Designing a nanobody against hydroxyisourate hydrolase

The target was hydroxyisourate hydrolase from Hyphomicrobiales, possibly one domain of it: MPGISIHAVDIGRGAAAKGLRVRVDRIGDETSTFVADGLVGANGLVNAAALGGVMPSGVYEATFYIGEYLAAGGTTPTFLDIVPFRFAINDPESHCHLPFKFTPYGFSCFRGAE

The starting nanobody, numbered sequentially rather than by an antibody scheme, was: QVQLQESGGGLVQAGGSLRLSCAASGTISSINIMGWYRQAPGKEREFVATISEGGIASYADSVKGRFTISRDNAKNTVYLQMNSLKPEDTAVYYCAVYVQDRVLQRYWGQGTQVTVSS

The two are predicted to dock like this:
Amino acid sequence: MPGISIHAVDIGRGAAAKGLRVRVDRIGDETSTFVADGLVGANGLVNAAALGGVMPSGVYEATFYIGEYLAAGGTTPTFLDIVPFRFAINDPESHCHLPFKFTPYGFSCFRGAE
Amino acid sequence: QVQLQESGGGLVQAGGSLRLSCAASGTISSINIMGWYRQAPGKEREFVATISEGGIASYADSVKGRFTISRDNAKNTVYLQMNSLKPEDTAVYYCAVYVQDRVLQRYWGQGTQVTVSS
């Protein structure tokens, strides 16, 4: 199935990062174009219907708003604020799954197997 | 490149309401996120609320149910309706916007004072 899925886990709390804002843009030579935004749901997936569509080949960037997530949940952010993750889509017919795992002090994001 | 002008602050009695607004101008194609932060004397600037271009809002726990953020994309303006104000809400409120072109940039307003008397 085409599209992008993003699954976010707050490792520091051992739970899905419900309420984490994620925005996806397509990056062009001179400008970027909005693709989608949404909040992570209780199942850990970003709720954004536009991510389910076919994504043209190109460069994309997911932006994770960790600082506001921590602050909204009552934790004062002292290190991570905003994390951009730039990646390529070269096969629009394939699905692009991005696991995102973080603590207030570090993260991982990679092309998942799904 | 982006100028932010806040308005709507002032002095209000506890339990009262205020509406803040912030208009963005300058050379921008679109604004990703607009929002509000606040800073009380001697404290760090803290998150209050943000809203995306698509209207998806996020709030600090301390203001949920009392504050409502909205935006008018045609005017590049964000609003914060503050109800049931408490003395603890006293702070300078700063407008913030995020613009992504090829690099994410955050811009701050000059701030507007909100004072809630008991």

All structures and changes in binding described here were predicted by a model, and none was measured.

Variant 1. R106K, in the binder's CDR3, outperformed the starting design in silico by a wide margin. R106 had formed a salt bridge with D81 in a target loop, whereas K106 only grazed that residue. Meanwhile, binder Y98 gained a hydrogen bond to D81, binder L104 packed against target Y65, and framework E44 bonded to target T76. Hydrogen bonds from binder D61, Q100 and R102 to target A72, E61 and G28, respectively, were lost. Lysine keeps the positive charge with a smaller head group, so it may have let the interface settle into a better arrangement. This variant became the parent sequence, the running best on which further edits were made.

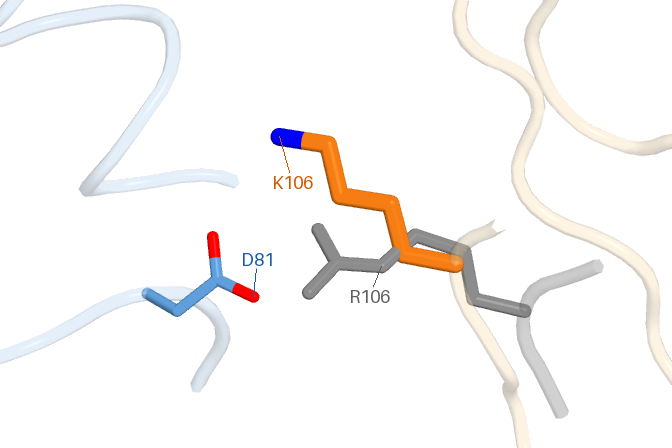
R106K beside target D81, with the old side chain in gray, the new one in orange and the target in blue. Each close-up shows one of several predicted models, with close polar atoms joined by dashes; a bond that most other predictions lack is treated as absent in the text.

Variant 2. I56R and S58Q, both in CDR2, together made the nanobody far less likely to bind, by the model. In the parent sequence, I56 lay against target D37 and L39 and made a backbone hydrogen bond with target R21, while S58 only brushed target G19, R21 and E68. The variant had no reliable pose from which to read new contacts. Arginine may have replaced useful hydrophobic packing with a positive charge too near R21, but the effects of the two edits could not be separated. Neither was kept.

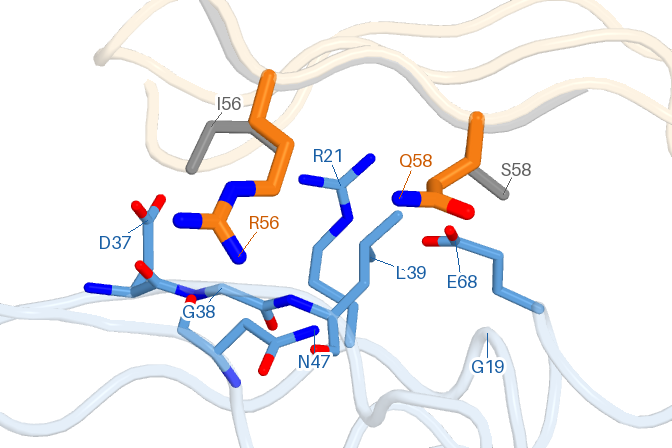
I56R and S58Q laid onto the parent's pose, near target R21, D37, L39 and E68.

Variant 3. With T50E in CDR2, the design underperformed badly in silico and was set aside. T50 had hydrogen-bonded to target R21 and E68 and also packed against E68. The model could not place the variant with confidence. A small, neutral hydroxyl can serve oppositely charged neighbors at once. Glutamate might suit R21, but it is longer and would probably be repelled by E68.

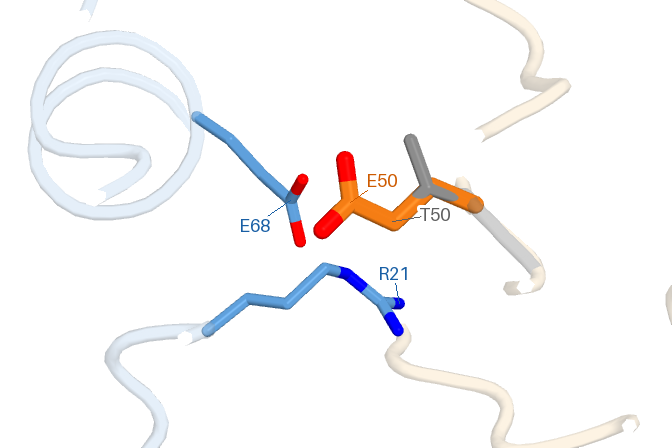
T50E laid onto the parent's pose, with target R21 and E68.

Variant 4. The CDR3 edit Y98L left the nanobody much less likely to bind, by the model. Y98 had rested its ring on target Y65 and I82 and hydrogen-bonded to target D81. No dependable pose emerged with leucine, which is hydrophobic but has neither the broad ring nor the hydroxyl. Tyrosine seemed well matched to a nonpolar patch with an acidic edge, and it stayed.

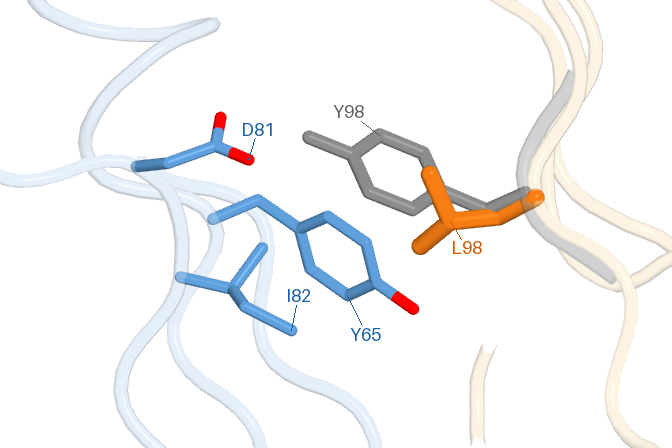
Y98L laid onto the parent's pose, with target Y65, D81 and I82.

Variant 5. L104W, also in CDR3, fell far below the parent sequence in silico. L104 had shared the target's Y65 and I82 patch with binder Y98. With tryptophan, the predicted arrangement was too uncertain to interpret. The large, rigid indole may have been too bulky for a space that leucine already filled, and the edit was dropped.

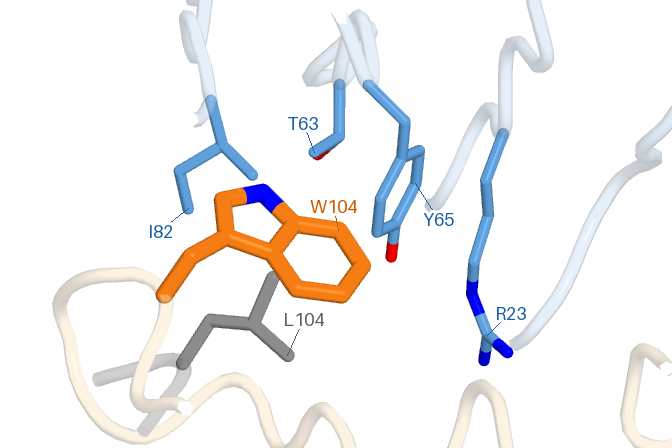
L104W laid onto the parent's pose, near target T63, Y65 and I82.

Variant 6. S58I, in CDR2, made the nanobody far more likely to bind, by the model. Where serine had made only glancing contact, isoleucine packed against target R21, L39 and E68. Elsewhere, binder N32 gained a hydrogen bond to target Y65, and framework F47 lost its packing on E68. The branched hydrocarbon probably filled an underused space. Charged residues such as arginine and glutamate have nonpolar stems, which can join a leucine in offering a surface for packing. The parent sequence now carried R106K and S58I.

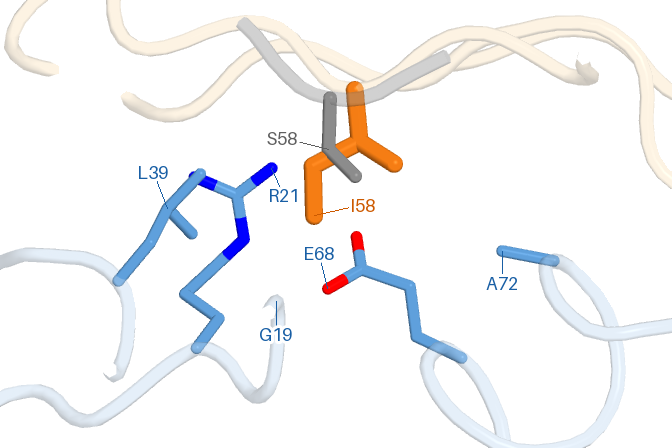
S58I among target G19, R21, L39, E68 and A72.

Variant 7. I33L in CDR1, combined with the reversion I58S, underperformed in silico. L33 packed on target R21 and Y65 just as I33 had. S58, however, gave up the packing on target L39 and barely reached R21 and E68. The changes that had accompanied S58I were also reversed: binder N32 lost its bond to Y65, and binder F47 returned to E68. Given variant 6, the reversion was the likelier cause, although I33L was not tested alone. The parent sequence kept both isoleucines.

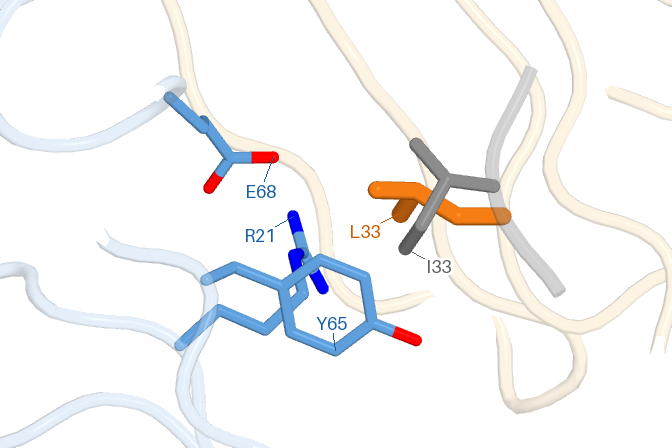
I33L with target R21, Y65 and E68.

Variant 8. S30R, in CDR1, performed about the same as the parent sequence in silico. S30 had no steady contact with the target, and R30 came close to the like charge of target R23. Any repulsion apparently mattered little, perhaps because a flexible side chain at the edge of an interface can turn toward solvent. The edit was not carried forward.

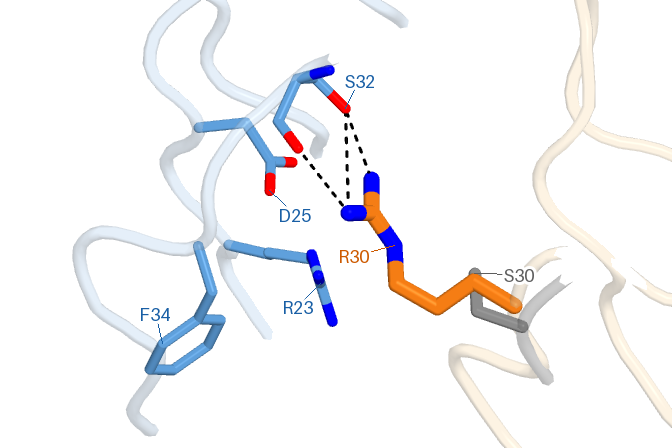
S30R near target R23, D25, S32 and F34.

Variant 9. After I33N, the nanobody was much less likely to bind, by the model. Asparagine still lay against target R21 and Y65, but the hydrogen bonds from binder N32 to Y65 and from binder E44 to target T76 disappeared, while binder F47 regained contact with target E68. A polar amide is costly to bury without a bonding partner, and it probably suited the arginine stem and aromatic ring less well than isoleucine did. Touching the same residues did not make the side chains equivalent, and I33 was retained.

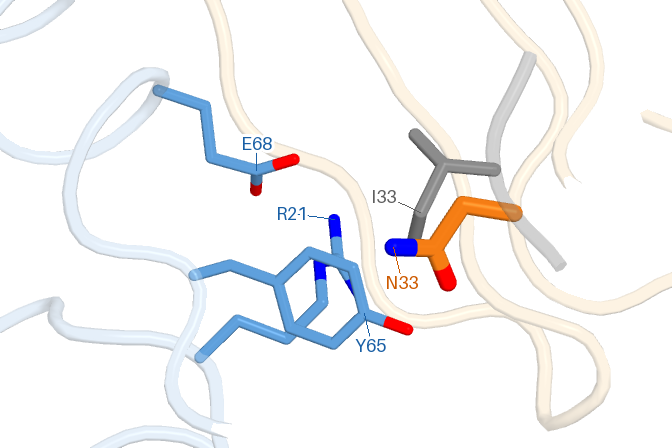
I33N against target R21 and Y65, with E68 also drawn.

Variant 10. I51V, in CDR2, left the nanobody about as likely to bind as before, by the model. Both isoleucine and valine made only marginal contact with target R21. Removing one carbon from a side chain so little involved with the target apparently changed nothing important, and the parent sequence stood.

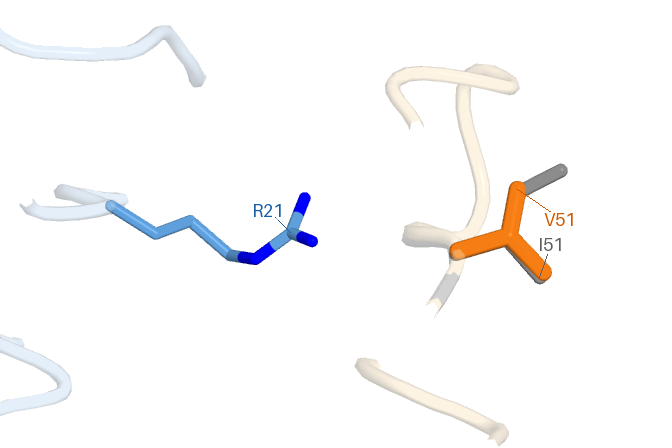
I51V beside target R21.

Variant 11. S52N, the next position along CDR2, underperformed heavily in silico. Asparagine kept serine's hydrogen bond to target D37, but neighboring binder I56 lost its packing on D37, and the binder's N32 and E44 lost their bonds to target Y65 and T76. New packing of binder F47, Q100 and R102 on target E68, D25 and E30, respectively, did not compensate. The larger amide may have reached D37 only by shifting the nanobody, so serine's small size seemed to matter as well as its polarity. The edit was discarded.

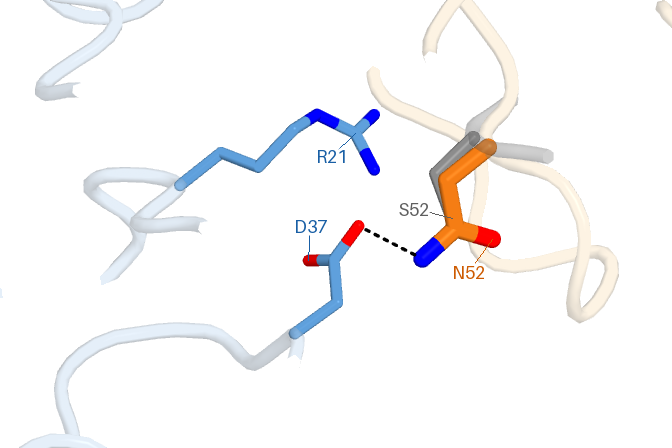
S52N with target R21 and D37.

Variant 12. By the model, T50H made the nanobody less likely to bind. Histidine preserved the hydrogen bond and packing with target E68 but lost threonine's bond to target R21. Binder I58 also stopped packing on R21, and the N32 and E44 bonds to target Y65 and T76 were again absent. Together with T50E, this suggested that the position needed a compact residue able to bridge R21 and E68. T50 remained.

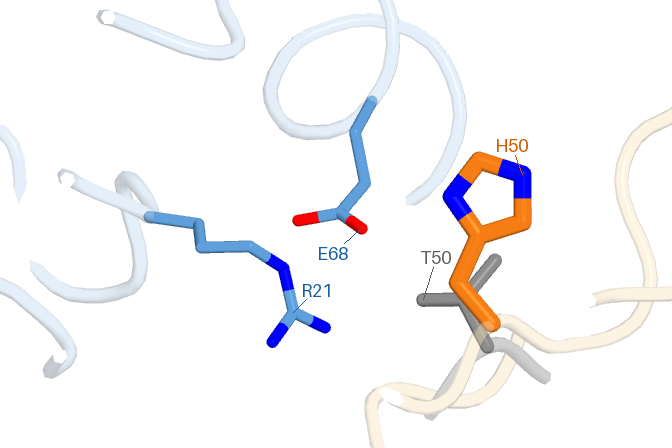
T50H with target R21 and E68.

Variant 13. Y98L, now tried on the parent sequence containing I58, underperformed in silico, though less severely than in variant 4. This time there was a pose to inspect. Leucine still packed on target Y65 and I82 but lost both the packing and the hydrogen bond with target D81. Binder N32 and L104 lost their contacts with Y65, and binder F47 replaced T50 in packing on target E68. Hydrophobic contact alone seemed insufficient here, and tyrosine was kept.

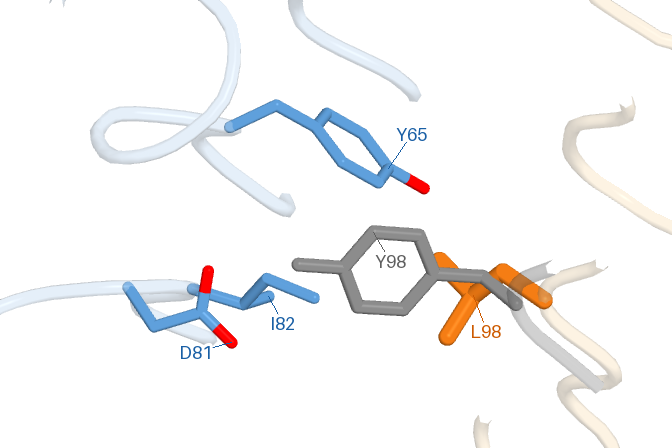
Y98L with target Y65, D81 and I82.

Variant 14. I51L in CDR2 and L104I in CDR3 together outperformed the parent sequence in silico. L51, like I51, scarcely touched target R21. I104 kept leucine's packing on target I82 but exchanged Y65 for T63, another target strand residue. Isoleucine is the same size as leucine but branches closer to the backbone, which may have fitted this surface better. The contacts pointed toward position 104, but neither edit was tested alone, so the gain belonged to the pair. Both entered the parent sequence.

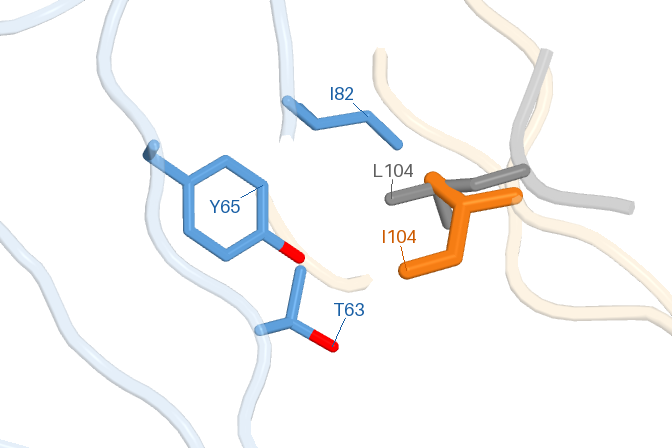
L104I with target T63, Y65 and I82.

Variant 15. L51F and I56Y, both in CDR2, made the design far less likely to bind, by the model. F51 still only skimmed target R21. Y56 kept the backbone bond to R21 and the packing on target D37 and L39, and added target G38. Binder S52 gained packing on R21 and binder G54 a backbone bond to D37, while binder Y98 lost its packing on target D81. These mostly added contacts did not explain so large a drop. The aromatic rings might have strained the loop, but neither could be blamed individually, and both edits were dropped.

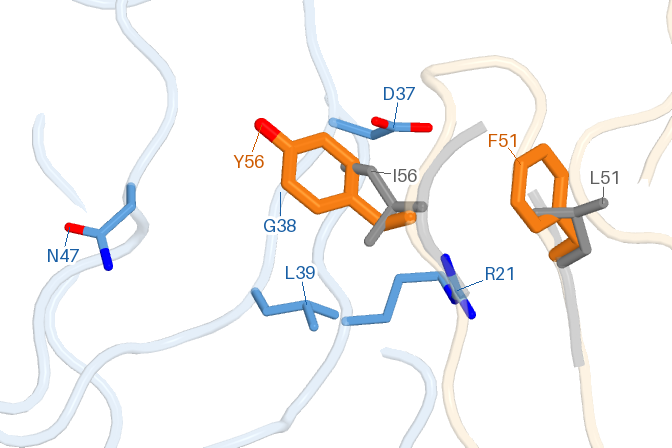
I56Y and L51F near target R21, D37, G38 and L39.

Variant 16. K106H, in CDR3, was roughly level with the parent sequence in silico. Histidine, like lysine, made only slight contact with target D81. Since histidine is mostly uncharged at neutral pH, the gain in variant 1 probably owed more to removing arginine than to anything specific to lysine. K106 was retained.

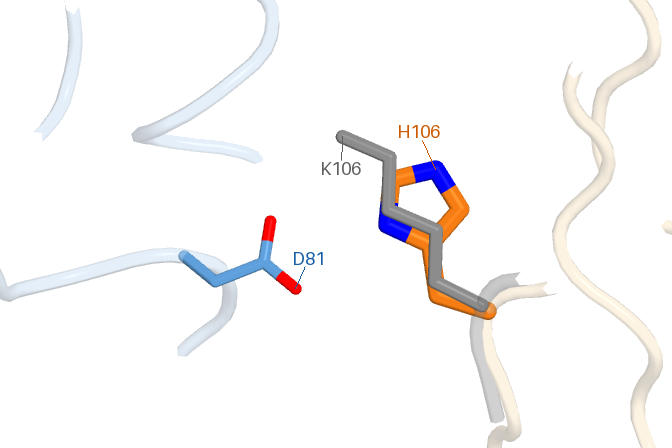
K106H beside target D81.

The best design overall was variant 14, carrying I51L, S58I, L104I and R106K. It far outperformed the starting nanobody in silico, and its interface was predicted with confidence. Its sequence was: QVQLQESGGGLVQAGGSLRLSCAASGTISSINIMGWYRQAPGKEREFVATLSEGGIAIYADSVKGRFTISRDNAKNTVYLQMNSLKPEDTAVYYCAVYVQDRVIQKYWGQGTQVTVSS

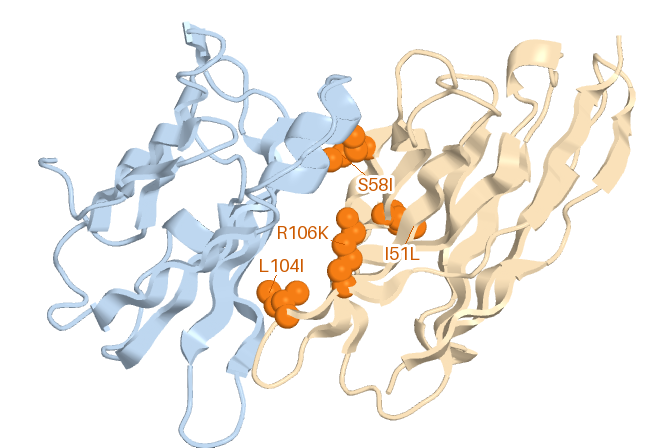
The whole final complex, with the target in pale blue, the binder in pale orange and the side chains that differ from the start as orange spheres.

The predictions favored compact polar residues facing the target's charged side chains. Binder T50 bridged target R21 and E68, and binder S52 bonded to R21 and D37. Larger replacements at either position underperformed in silico. Around these, the model favored medium-sized aliphatic residues: binder I33 on target R21 and Y65, I56 on D37 and L39, I58 on L39, and I104 on T63 and I82. At binder position 98 it favored tyrosine, whose ring covered target Y65 and I82 while its hydroxyl could reach D81.

Other contacts were present in the best design but never edited directly. Binder N32 bonded to target R23 and Y65, binder E53 formed a salt bridge with R23, and framework E44 and F47 met target T76 and the helical A71 and A72, respectively. Binder positions 30 and 51 tolerated S30R and I51V with little predicted effect.

The predictions argued against a polar amide at binder position 33, serine at 58, leucine at 98, tryptophan at 104 and arginine at 106, despite its salt bridge. They also disfavored the paired CDR2 edits that brought in long polar or bulky aromatic side chains. Overall, the model favored side chains closely matched in size and polarity to their patch of the target, and extra contacts alone did not ensure better predicted binding.